Shaping a nanobody against bacterial acylphosphatase

The starting design is a nanobody that lies across strands and a helical stretch of its target, a bacterial acylphosphatase.

Target sequence: MVMALRTVYLLVTGKVQGVFFRQSTRRTAQALGLCGYVRNLASGQVEALVQGESSAVQVLITYCSTGPERARVDRLDQEELSSENLHQFLTLMGVDSIGEGFSLLPDR

Starting nanobody: QVQLQESGGGLVQPGGSLRLSCAASGSISGILQMGWYRQAPGKQREQVATILLKFLTDYADSVKGRFTISRDNAKNTVYLQMNSLKPEDTAVYYCNAIYPKGRGNSSDSWGQGTQVTVSS

Predicted structure:
Amino acid sequence: MVMALRTVYLLVTGKVQGVFFRQSTRRTAQALGLCGYVRNLASGQVEALVQGESSAVQVLITYCSTGPERARVDRLDQEELSSENLHQFLTLMGVDSIGEGFSLLPDR
Amino acid sequence: QVQLQESGGGLVQPGGSLRLSCAASGSISGILQMGWYRQAPGKQREQVATILLKFLTDYADSVKGRFTISRDNAKNTVYLQMNSLKPEDTAVYYCNAIYPKGRGNSSDSWGQGTQVTVSS
């Protein structure tokens, strides 16, 4: 039996950099067994790519809508990614691959 | 293959505005990014603006604050609103779409171009 993976791109807008957002997102994702990455963008936003079991992905999405105590999330944009689109999307974002863990990537 | 058709170019005075449109047709379900590039005579083609997914925009520094890219997914059309036009914006403007092509490669489709001329 093969469990279907869910892959979602998240873009978080608000007071979200310099408030432990990336680190708390990674910690939460690791606890949920999710793969992917999180990083700061030059725009001041935080982005994440999240892959895993659908209910676990949803828990992380809900977390990112609020973030850690010092954050203020004004907007959460999300987009589902098909397996067909994932590799090209990562290439366009300058990411070689996602492994089995959840990574903090250098700022983009 | 994805086919692209540009429209909206023309002659405009400095400070004026134009809106470019690019309609996509064909095998459009896999398009990840659409964008606008431009090429002036004797120069290399340069990126003007791109939109990845529905909301990840990127602009050349020379057009930030003056140009806006938007995408209407229901019509499979991307737009470039060009305000405060300057003579240095004179170029042929090309629409581009990037979509996946198996084994991690991408394929590009390009329109035929539309001329924008900014002249006093």
């Amino acid at each position: 039996m093969v469990m279907a993976l869910r892959t979602v791109y998240l873009l978080v807008t608000g007071k979200v950099q310099g408030v432990f957002f990336r680190q708390s997102t990674r910690r939460t994702a690791q606890a949920l067994g999710l793969c992917g990455y999180v990083r700061n963008l030059a725009s001041g936003q935080v982005e994440a790519l999240v892959q895993g079991e659908s209910s676990a992905v949803q828990v992380l999405i809900t977390y990112c809508s609020t973030g850690p105590e010092r954050a203020r999330v004004d907007r959460l944009d999300q987009e589902e990614l098909s397996s067909e689109n994932l590799h090209q999307f990562l290439t366009l974002m300058g990411v070689d691959s996602i492994g089995e863990g959840f990574s903090l990537l250098p700022d983009r | 293959q994805v086919q692209l058709q540009e429209s909206g170019g023309g002659l405009v005075q400095p400070g004026g505005s134009l809106r470019l449109s690019c309609a996509a047709s064909g095998s459009i379900s896999g398009i990840l990014q659409m964008g606008w590039y431009r090429q002036a005579p004797g120069k290399q083609r340069e990126q003007v603006a791109t939109i990845l997914l529905k909301f990840l925009t990127d602009y050349a520094d020379s057009v930030k604050g003056r140009f806006t890219i938007s995408r209407d997914n229901a019509k499979n059309t991307v737009y470039l609103q060009m305000n405060s036009l300057k003579p240095e914006d004179t170029a042929v403007y090309y629409c581009n779409a990037i979509y996946p092509k198996g084994r991690g490669n991408s394929s590009d489709s390009w329109g035929q171009g539309t001329q924008v001329t900014v002249s006093s």

Numbering runs sequentially along each chain, without an antibody scheme. In the binder's CDR2 loop, Leu53, Lys54, Phe55 and Leu56 cover the target's strand residues Tyr9, Leu11, Asp77 and Glu79. Binder Leu32 in CDR1, Leu52 in CDR2, and Ile98, Pro100 and Ser106 in CDR3 meet the target's helical patch around Asn85, Gln88, Phe89 and Leu92.

All structures and effects here are computed, and none is confirmed by experiment. Each step mutates the working design, the best nanobody so far.

1. Q: What happens when we change Leu56 to Arg and Asn105 to Thr?
A: Computed binding goes up, and both mutations are kept. Leu56 touches target Tyr9, Leu11 and Met93. Arginine trades Met93 for target Leu41, hydrogen-bonds to Tyr9 and forms a salt bridge with target Glu47, though it nears the target's positive Arg108. Position 105 has no stable contact either way, so the new polar pairings are the likely, though unisolated, cause.

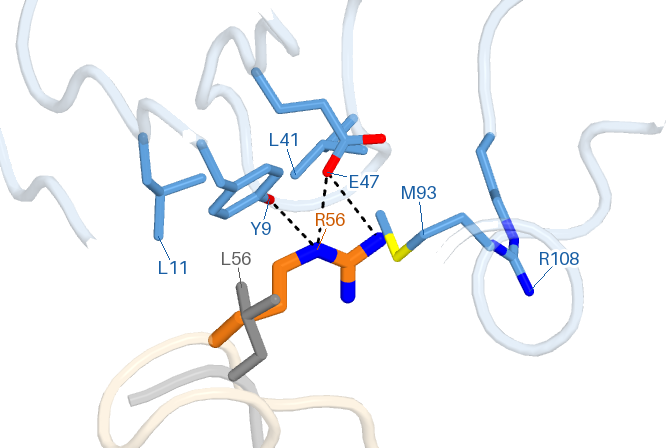
Leu56 to Arg beside target Tyr9, Leu11 and Glu47, with the old side chain gray, the new one orange and target residues blue. Here and below, any dashes link polar atoms that lie close in one sampled model; the text follows the consensus of the predictions, so the two can differ.

2. Q: How does Leu52 to Phe fare?
A: It is predicted to impair binding. The side chain shifts from target Phe89 to Leu92 and Met93, and binder Ser106 loses its hydrogen bond to target Gln88. A rigid ring may fit here less comfortably than an aliphatic chain. Leucine stays.

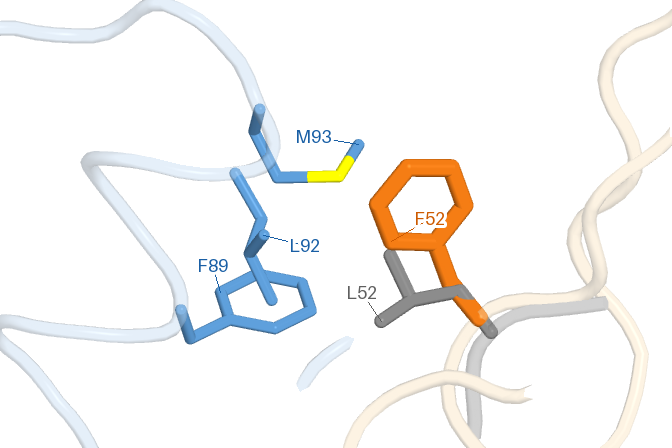
Leu52 to Phe beside target Phe89, Leu92 and Met93.

3. Q: And the same exchange in CDR1, Leu32 to Phe?
A: The modelled interaction gets stronger, and Phe32 joins the working design. The ring keeps leucine's contacts with target Asn85, Gln88 and Leu92 and also reaches target Phe89. This broader packing plausibly outweighs the loss of binder Ser106's hydrogen bond to target Gln88.

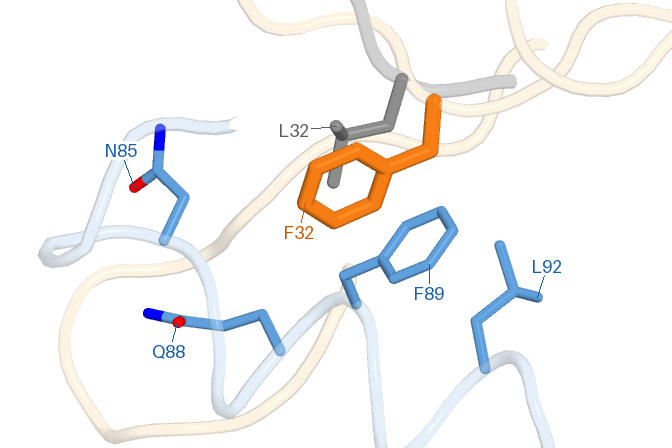
Leu32 to Phe beside target Asn85, Gln88, Phe89 and Leu92.

4. Q: What about Phe32 to Met with Lys101 to Arg?
A: Computed binding goes down sharply, so neither is kept. Methionine touches the same target residues as the ring, and position 101 has no lasting contact before or after. Binder Lys54 loses its packing against target Glu79, but the contacts hardly explain so large a drop.

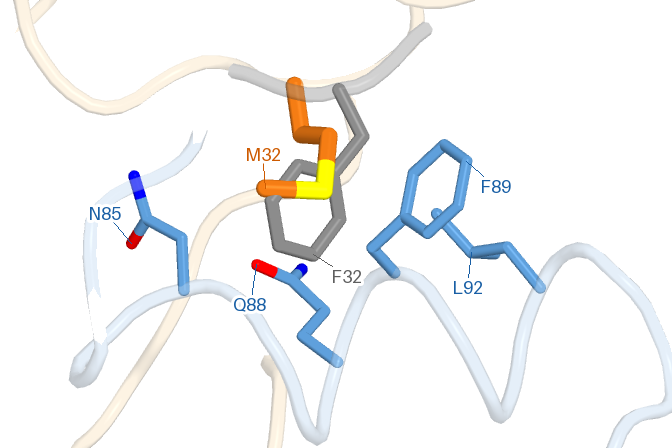
Phe32 to Met beside target Asn85, Gln88, Phe89 and Leu92.

5. Q: Suppose we combine Leu52 to Ile, Ile98 to Leu and Pro100 to Asn?
A: The set is predicted to destabilize the complex greatly and is dropped. Ile52 moves from target Met93 to Phe89 and Leu92, while Leu98 stays on Leu92. Asn100 exchanges proline's packing against target Asn85 and Gln88 for a hydrogen bond to Asn85. Binder Phe32 leaves target Phe89, and binder Lys54 loses its salt bridge to target Glu79. No single mutation can be blamed.

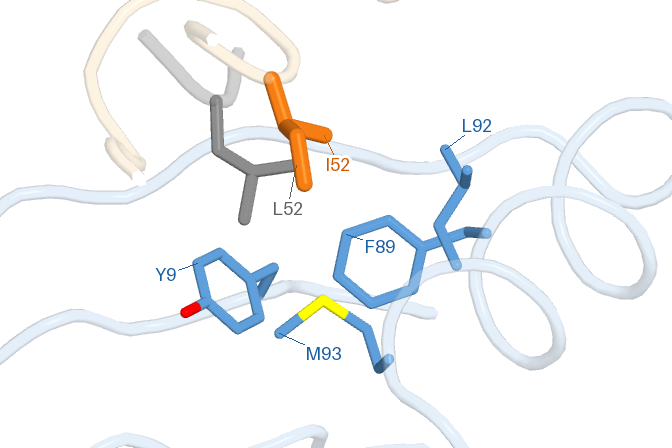
Leu52 to Ile beside target Phe89, Leu92 and Met93.

6. Q: What follows from Phe32 to Val, Arg56 to Met and Thr105 to Met?
A: This is a much poorer predicted binder, with no reliable placement on the target, and it is discarded. Methionine cannot reproduce Arg56's salt bridge to target Glu47, and valine offers the helical patch less surface than Phe32. Either could matter.

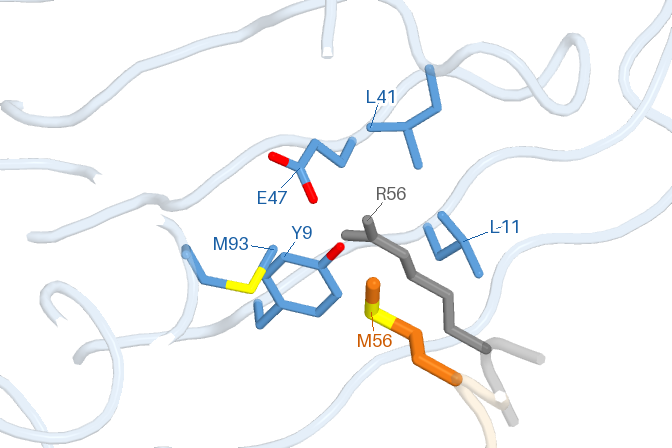
Arg56 to Met beside target Tyr9, Leu11, Leu41 and Glu47.

7. Q: Where do Phe32 to His, Pro100 to Asp and Gly102 to Tyr lead?
A: The modelled interaction gets much weaker, and the working design stands. His32 only grazes target Gln88 and Leu92, Asp100 keeps Gln88 but loses target Asn85, and Tyr102 finds no steady partner. The more polar residues at 32 and 100 seem to loosen packing on the helical patch.

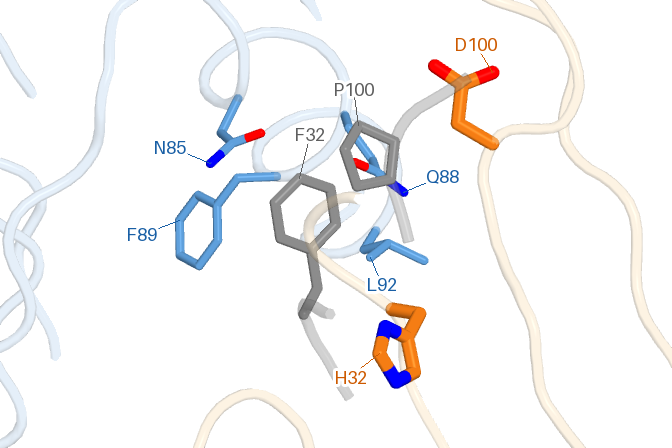
Phe32 to His and Pro100 to Asp beside target Asn85, Gln88, Phe89 and Leu92.

8. Q: What do Phe55 to Trp, Gly104 to Ala and Ser106 to Ala do?
A: They are predicted to impair binding severely and are set aside. Trp55 retains target Leu11, Asp77, Gln78 and Glu79 but loses Tyr9. Both alanines merely brush the target, like their predecessors. The larger ring may sit badly, or losing glycine may constrain CDR3.

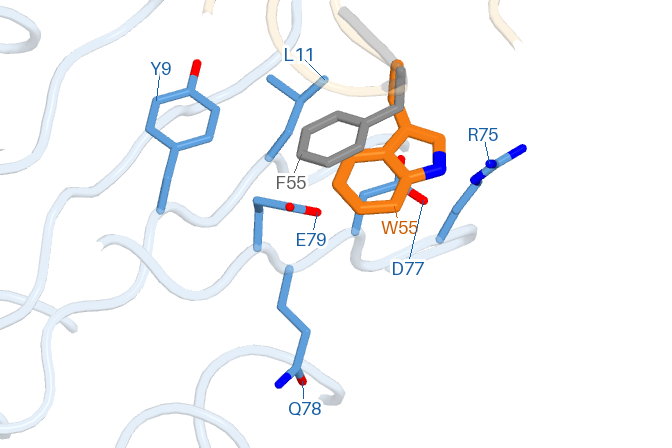
Phe55 to Trp beside target Tyr9, Leu11, Asp77, Gln78 and Glu79.

9. Q: How about Leu53 to Phe alone?
A: Computed binding is about the same, so leucine remains. The ring keeps target Tyr9, Glu79 and Phe89 and adds Leu81, while binder Lys54 loses its packing and salt bridge with target Glu79. Gain and loss may cancel.

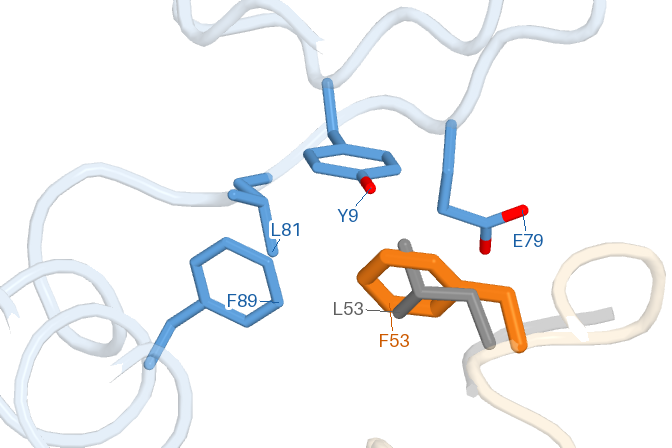
Leu53 to Phe beside target Tyr9, Glu79, Leu81 and Phe89.

10. Q: What does Thr105 to Ala do?
A: The modelled interaction is essentially unchanged, and threonine stays. Either residue only skims target Gln88, suggesting that this CDR3 side chain contributes little.

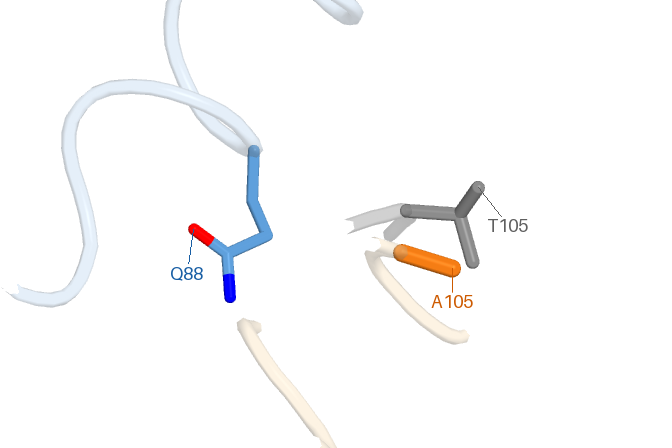
Thr105 to Ala beside target Gln88.

11. Q: What comes of Leu52 to Ile, Lys54 to His and Ser107 to Gly?
A: They are predicted to stabilize the complex, and all are carried forward. Ile52 adds target Phe89 to the existing Met93 contact. His54 still lies against target Glu79, with a hydrogen bond replacing lysine's salt bridge, and position 107 remains without a steady contact. The CDR2 pair is the likelier source. Ile52 also appears in step 5, so a group's outcome is no verdict on each member.

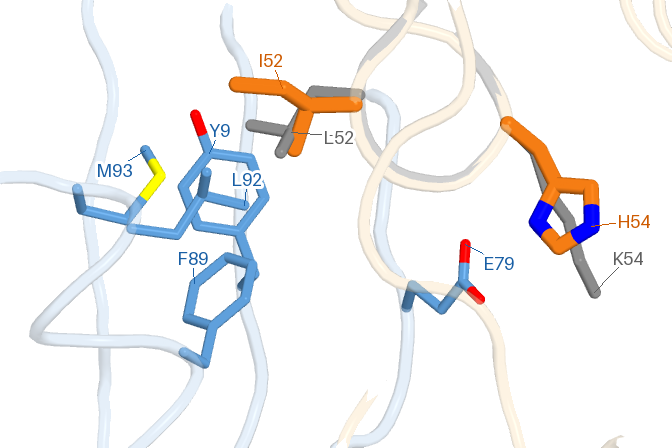
Leu52 to Ile and Lys54 to His beside target Glu79, Phe89 and Met93.

12. Q: What if we change Ile98 to Trp?
A: Computed binding goes down, and isoleucine is retained. Tryptophan keeps target Leu92 and adds Gln88, but binder Phe32 loses target Leu92 and binder His54 loses its hydrogen bond to target Glu79. The extra bulk may gain contact at the expense of the other loops.

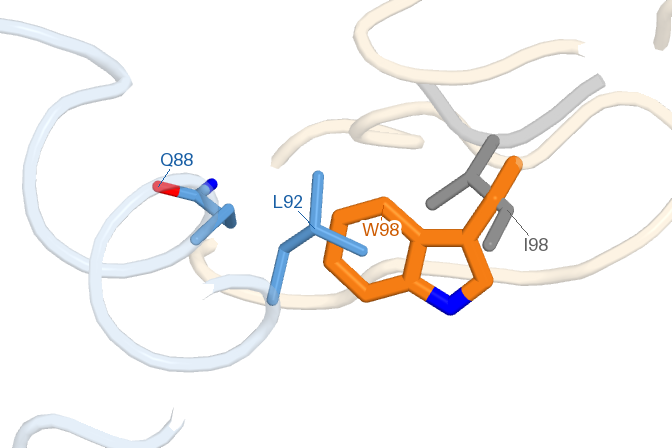
Ile98 to Trp beside target Gln88 and Leu92.

13. Q: And Arg56 to Trp?
A: The modelled interaction gets far weaker, with no trustworthy bound arrangement, so arginine stays. Arg56 lies against target Leu11 and Leu41 while bonding to target Tyr9 and Glu47. Tryptophan offers nonpolar surface but no charge and little flexibility. This lone mutation suggests that the site needs arginine's charge, its shape or both.

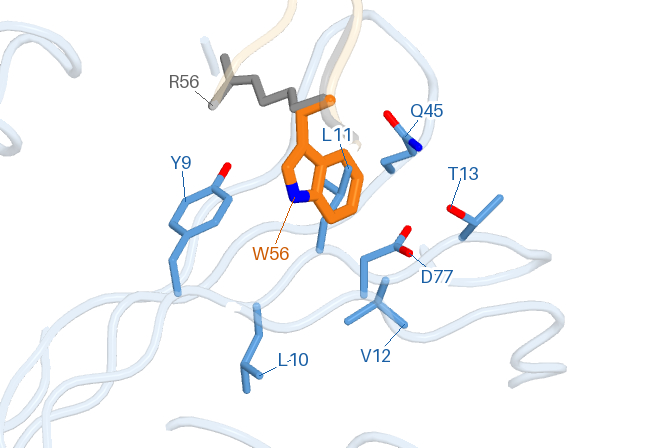
Arg56 to Trp, overlaid on the working design's pose, beside target Tyr9, Leu11, Gln45 and Asp77.

14. Q: How do Leu53 to Tyr and Arg56 to Val fare together?
A: They give a far poorer predicted binder and are rejected. Its position on the target is uncertain, so we reason from the old contacts. Short, neutral valine cannot bridge to target Glu47, and tyrosine may bury a hydroxyl near target Leu81 and Phe89. Steps 9 and 13 make the loss of arginine the stronger suspect.

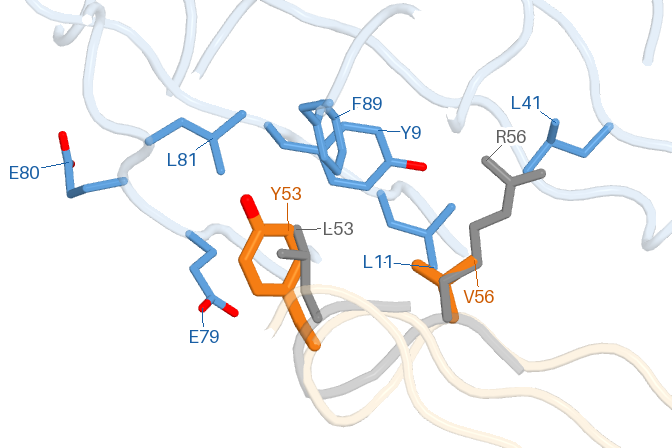
Leu53 to Tyr and Arg56 to Val, overlaid on the working design's pose, beside target Tyr9, Leu11, Leu81 and Phe89.

15. Q: What results from Ile52 to Asn, Leu53 to Phe and Ser106 to Asn?
A: Computed binding goes down steeply, no dependable complex emerges, and nothing is kept. Phe53 is neutral in step 9 and Ser106 only grazes target Gln88. Suspicion therefore falls on putting polar asparagine where Ile52 meets the target's nonpolar Phe89 and Met93.

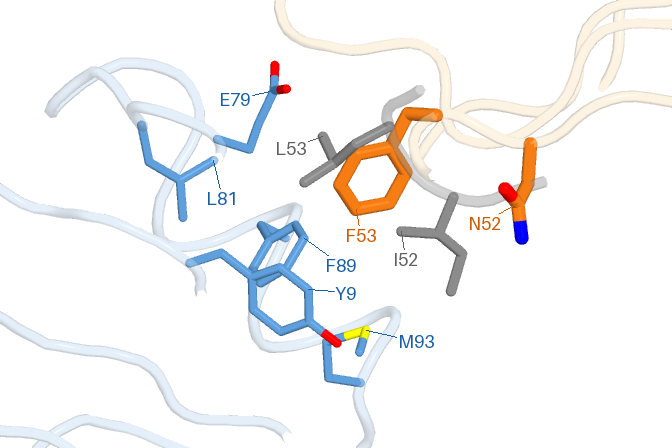
Leu53 to Phe and Ile52 to Asn beside target Tyr9, Leu81, Phe89 and Met93.

16. Q: What about Ile52 to Thr with Ser106 to Trp?
A: The pair is predicted to destabilize the complex severely, leaving its geometry unresolved, and is dropped. Threonine branches like isoleucine but offers less nonpolar surface to target Phe89 and Met93. Tryptophan may also crowd target Gln88, and we cannot separate these effects.

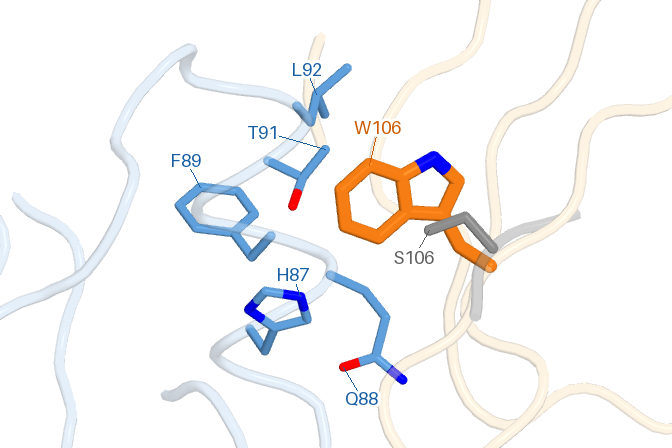
Ser106 to Trp, overlaid on the working design's pose, beside target His87, Gln88, Thr91 and Leu92.

17. Q: Where do Phe32 to Leu, Phe55 to Ile and Pro100 to Ala take us?
A: They are predicted to improve binding and enter the working design. Leu32 keeps target Gln88 and Phe89 but releases Leu92. Ile55 keeps target Tyr9, Asp77 and Gln78 but releases Leu11 and Glu79. Ala100 touches target Gln88 as well as Asn85, and binder Arg56 now packs against target Tyr9 without the hydrogen bond. The contacts do not explain the gain, though smaller side chains might let the loops settle more easily.

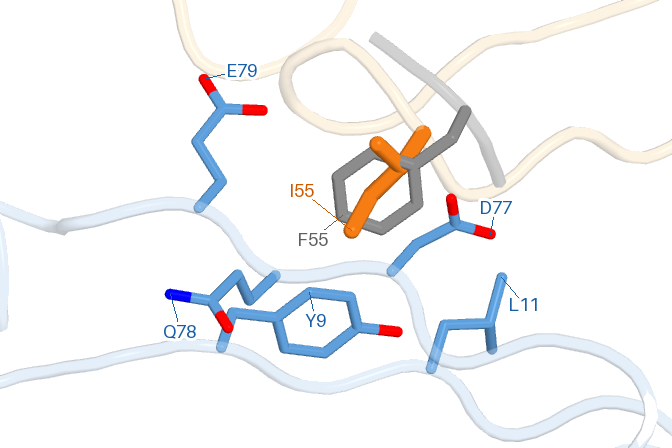
Phe55 to Ile beside target Tyr9, Leu11, Asp77, Gln78 and Glu79.

18. Q: Suppose we change Gly30 to Ala, Leu53 to Ala and Ile55 to Tyr?
A: The modelled interaction gets much weaker, no convincing placement is found, and the mutations are discarded. Alanine probably cannot span target Tyr9, Glu79 and Phe89 as Leu53 does. Tyrosine's bulk at 55, or losing the flexible glycine near target Asn85, could also contribute.

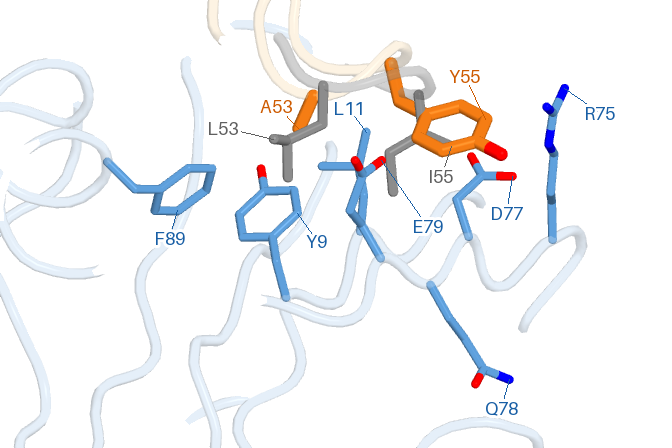
Ile55 to Tyr and Leu53 to Ala beside target Tyr9, Asp77, Glu79 and Phe89.

19. Q: What do His54 to Arg, Ile55 to Phe and Gly104 to Glu bring?
A: Computed binding goes down, and the working design stands. Arg54 trades histidine's side-chain hydrogen bond for a salt bridge with target Glu79 and bonds to the backbone of target Gln78. Phe55 regains target Leu11 and Glu79, and Glu104 makes a backbone hydrogen bond to target Gln88. Yet binder Ile52, Arg56 and Ile98 lose their packing on target Phe89, Tyr9 and Leu92, respectively, which may cost more than the new bonds supply.

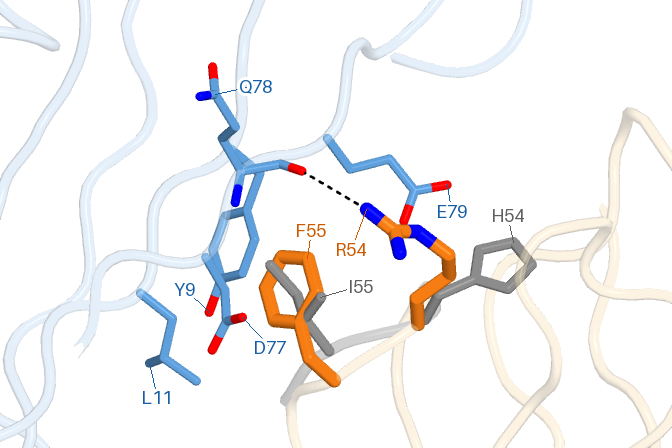
Ile55 to Phe and His54 to Arg beside target Tyr9, Leu11, Gln78 and Glu79.

The best design overall comes from step 17 and is a far better predicted binder than the start. It carries Leu52 to Ile, Lys54 to His, Phe55 to Ile, Leu56 to Arg, Pro100 to Ala, Asn105 to Thr and Ser107 to Gly, and its interface is modelled with confidence.

Final nanobody: QVQLQESGGGLVQPGGSLRLSCAASGSISGILQMGWYRQAPGKQREQVATIILHIRTDYADSVKGRFTISRDNAKNTVYLQMNSLKPEDTAVYYCNAIYAKGRGTSGDSWGQGTQVTVSS

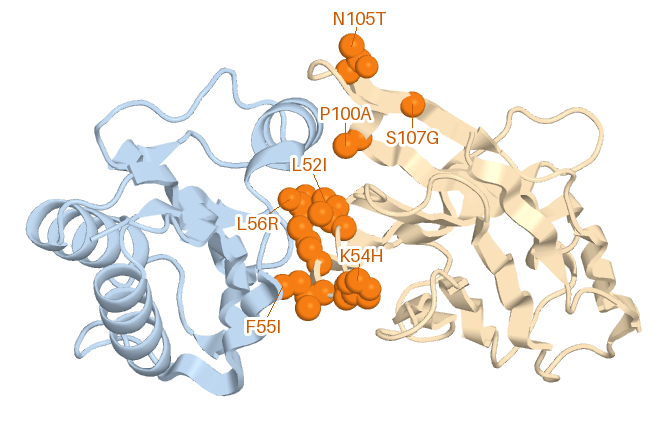
The whole final complex, with the target pale blue, the binder pale orange and side chains that differ from the start as orange spheres.

What, then, does this target want? The predictions favor an interface carried by CDR2. Arginine at binder position 56 has the clearest support: it lies along target Tyr9, Leu11 and Leu41 and pairs its charge with Glu47, and every variant that replaces it loses heavily in computed binding. Position 52 favors an aliphatic residue against target Phe89 and Met93, and position 53 accepts leucine or phenylalanine between target Tyr9 and Phe89. Histidine at 54, bonding to target Glu79, and isoleucine at 55 complete the loop, though both are tested only alongside other mutations.

On the target's helical patch, the predictions favor nonpolar packing from binder leucine or phenylalanine at 32, depending on the accompanying residues, isoleucine at 98, and alanine or proline at 100. They disfavor phenylalanine at 52 and tryptophan at 56 or 98. Less certainly, the combined mutations warn against polar residues at 32, 52 and 100, alanine at 53, and tryptophan or tyrosine at 55. Extra bulk or new bonds do not reliably raise predicted binding, so each is best weighed against the packing it displaces.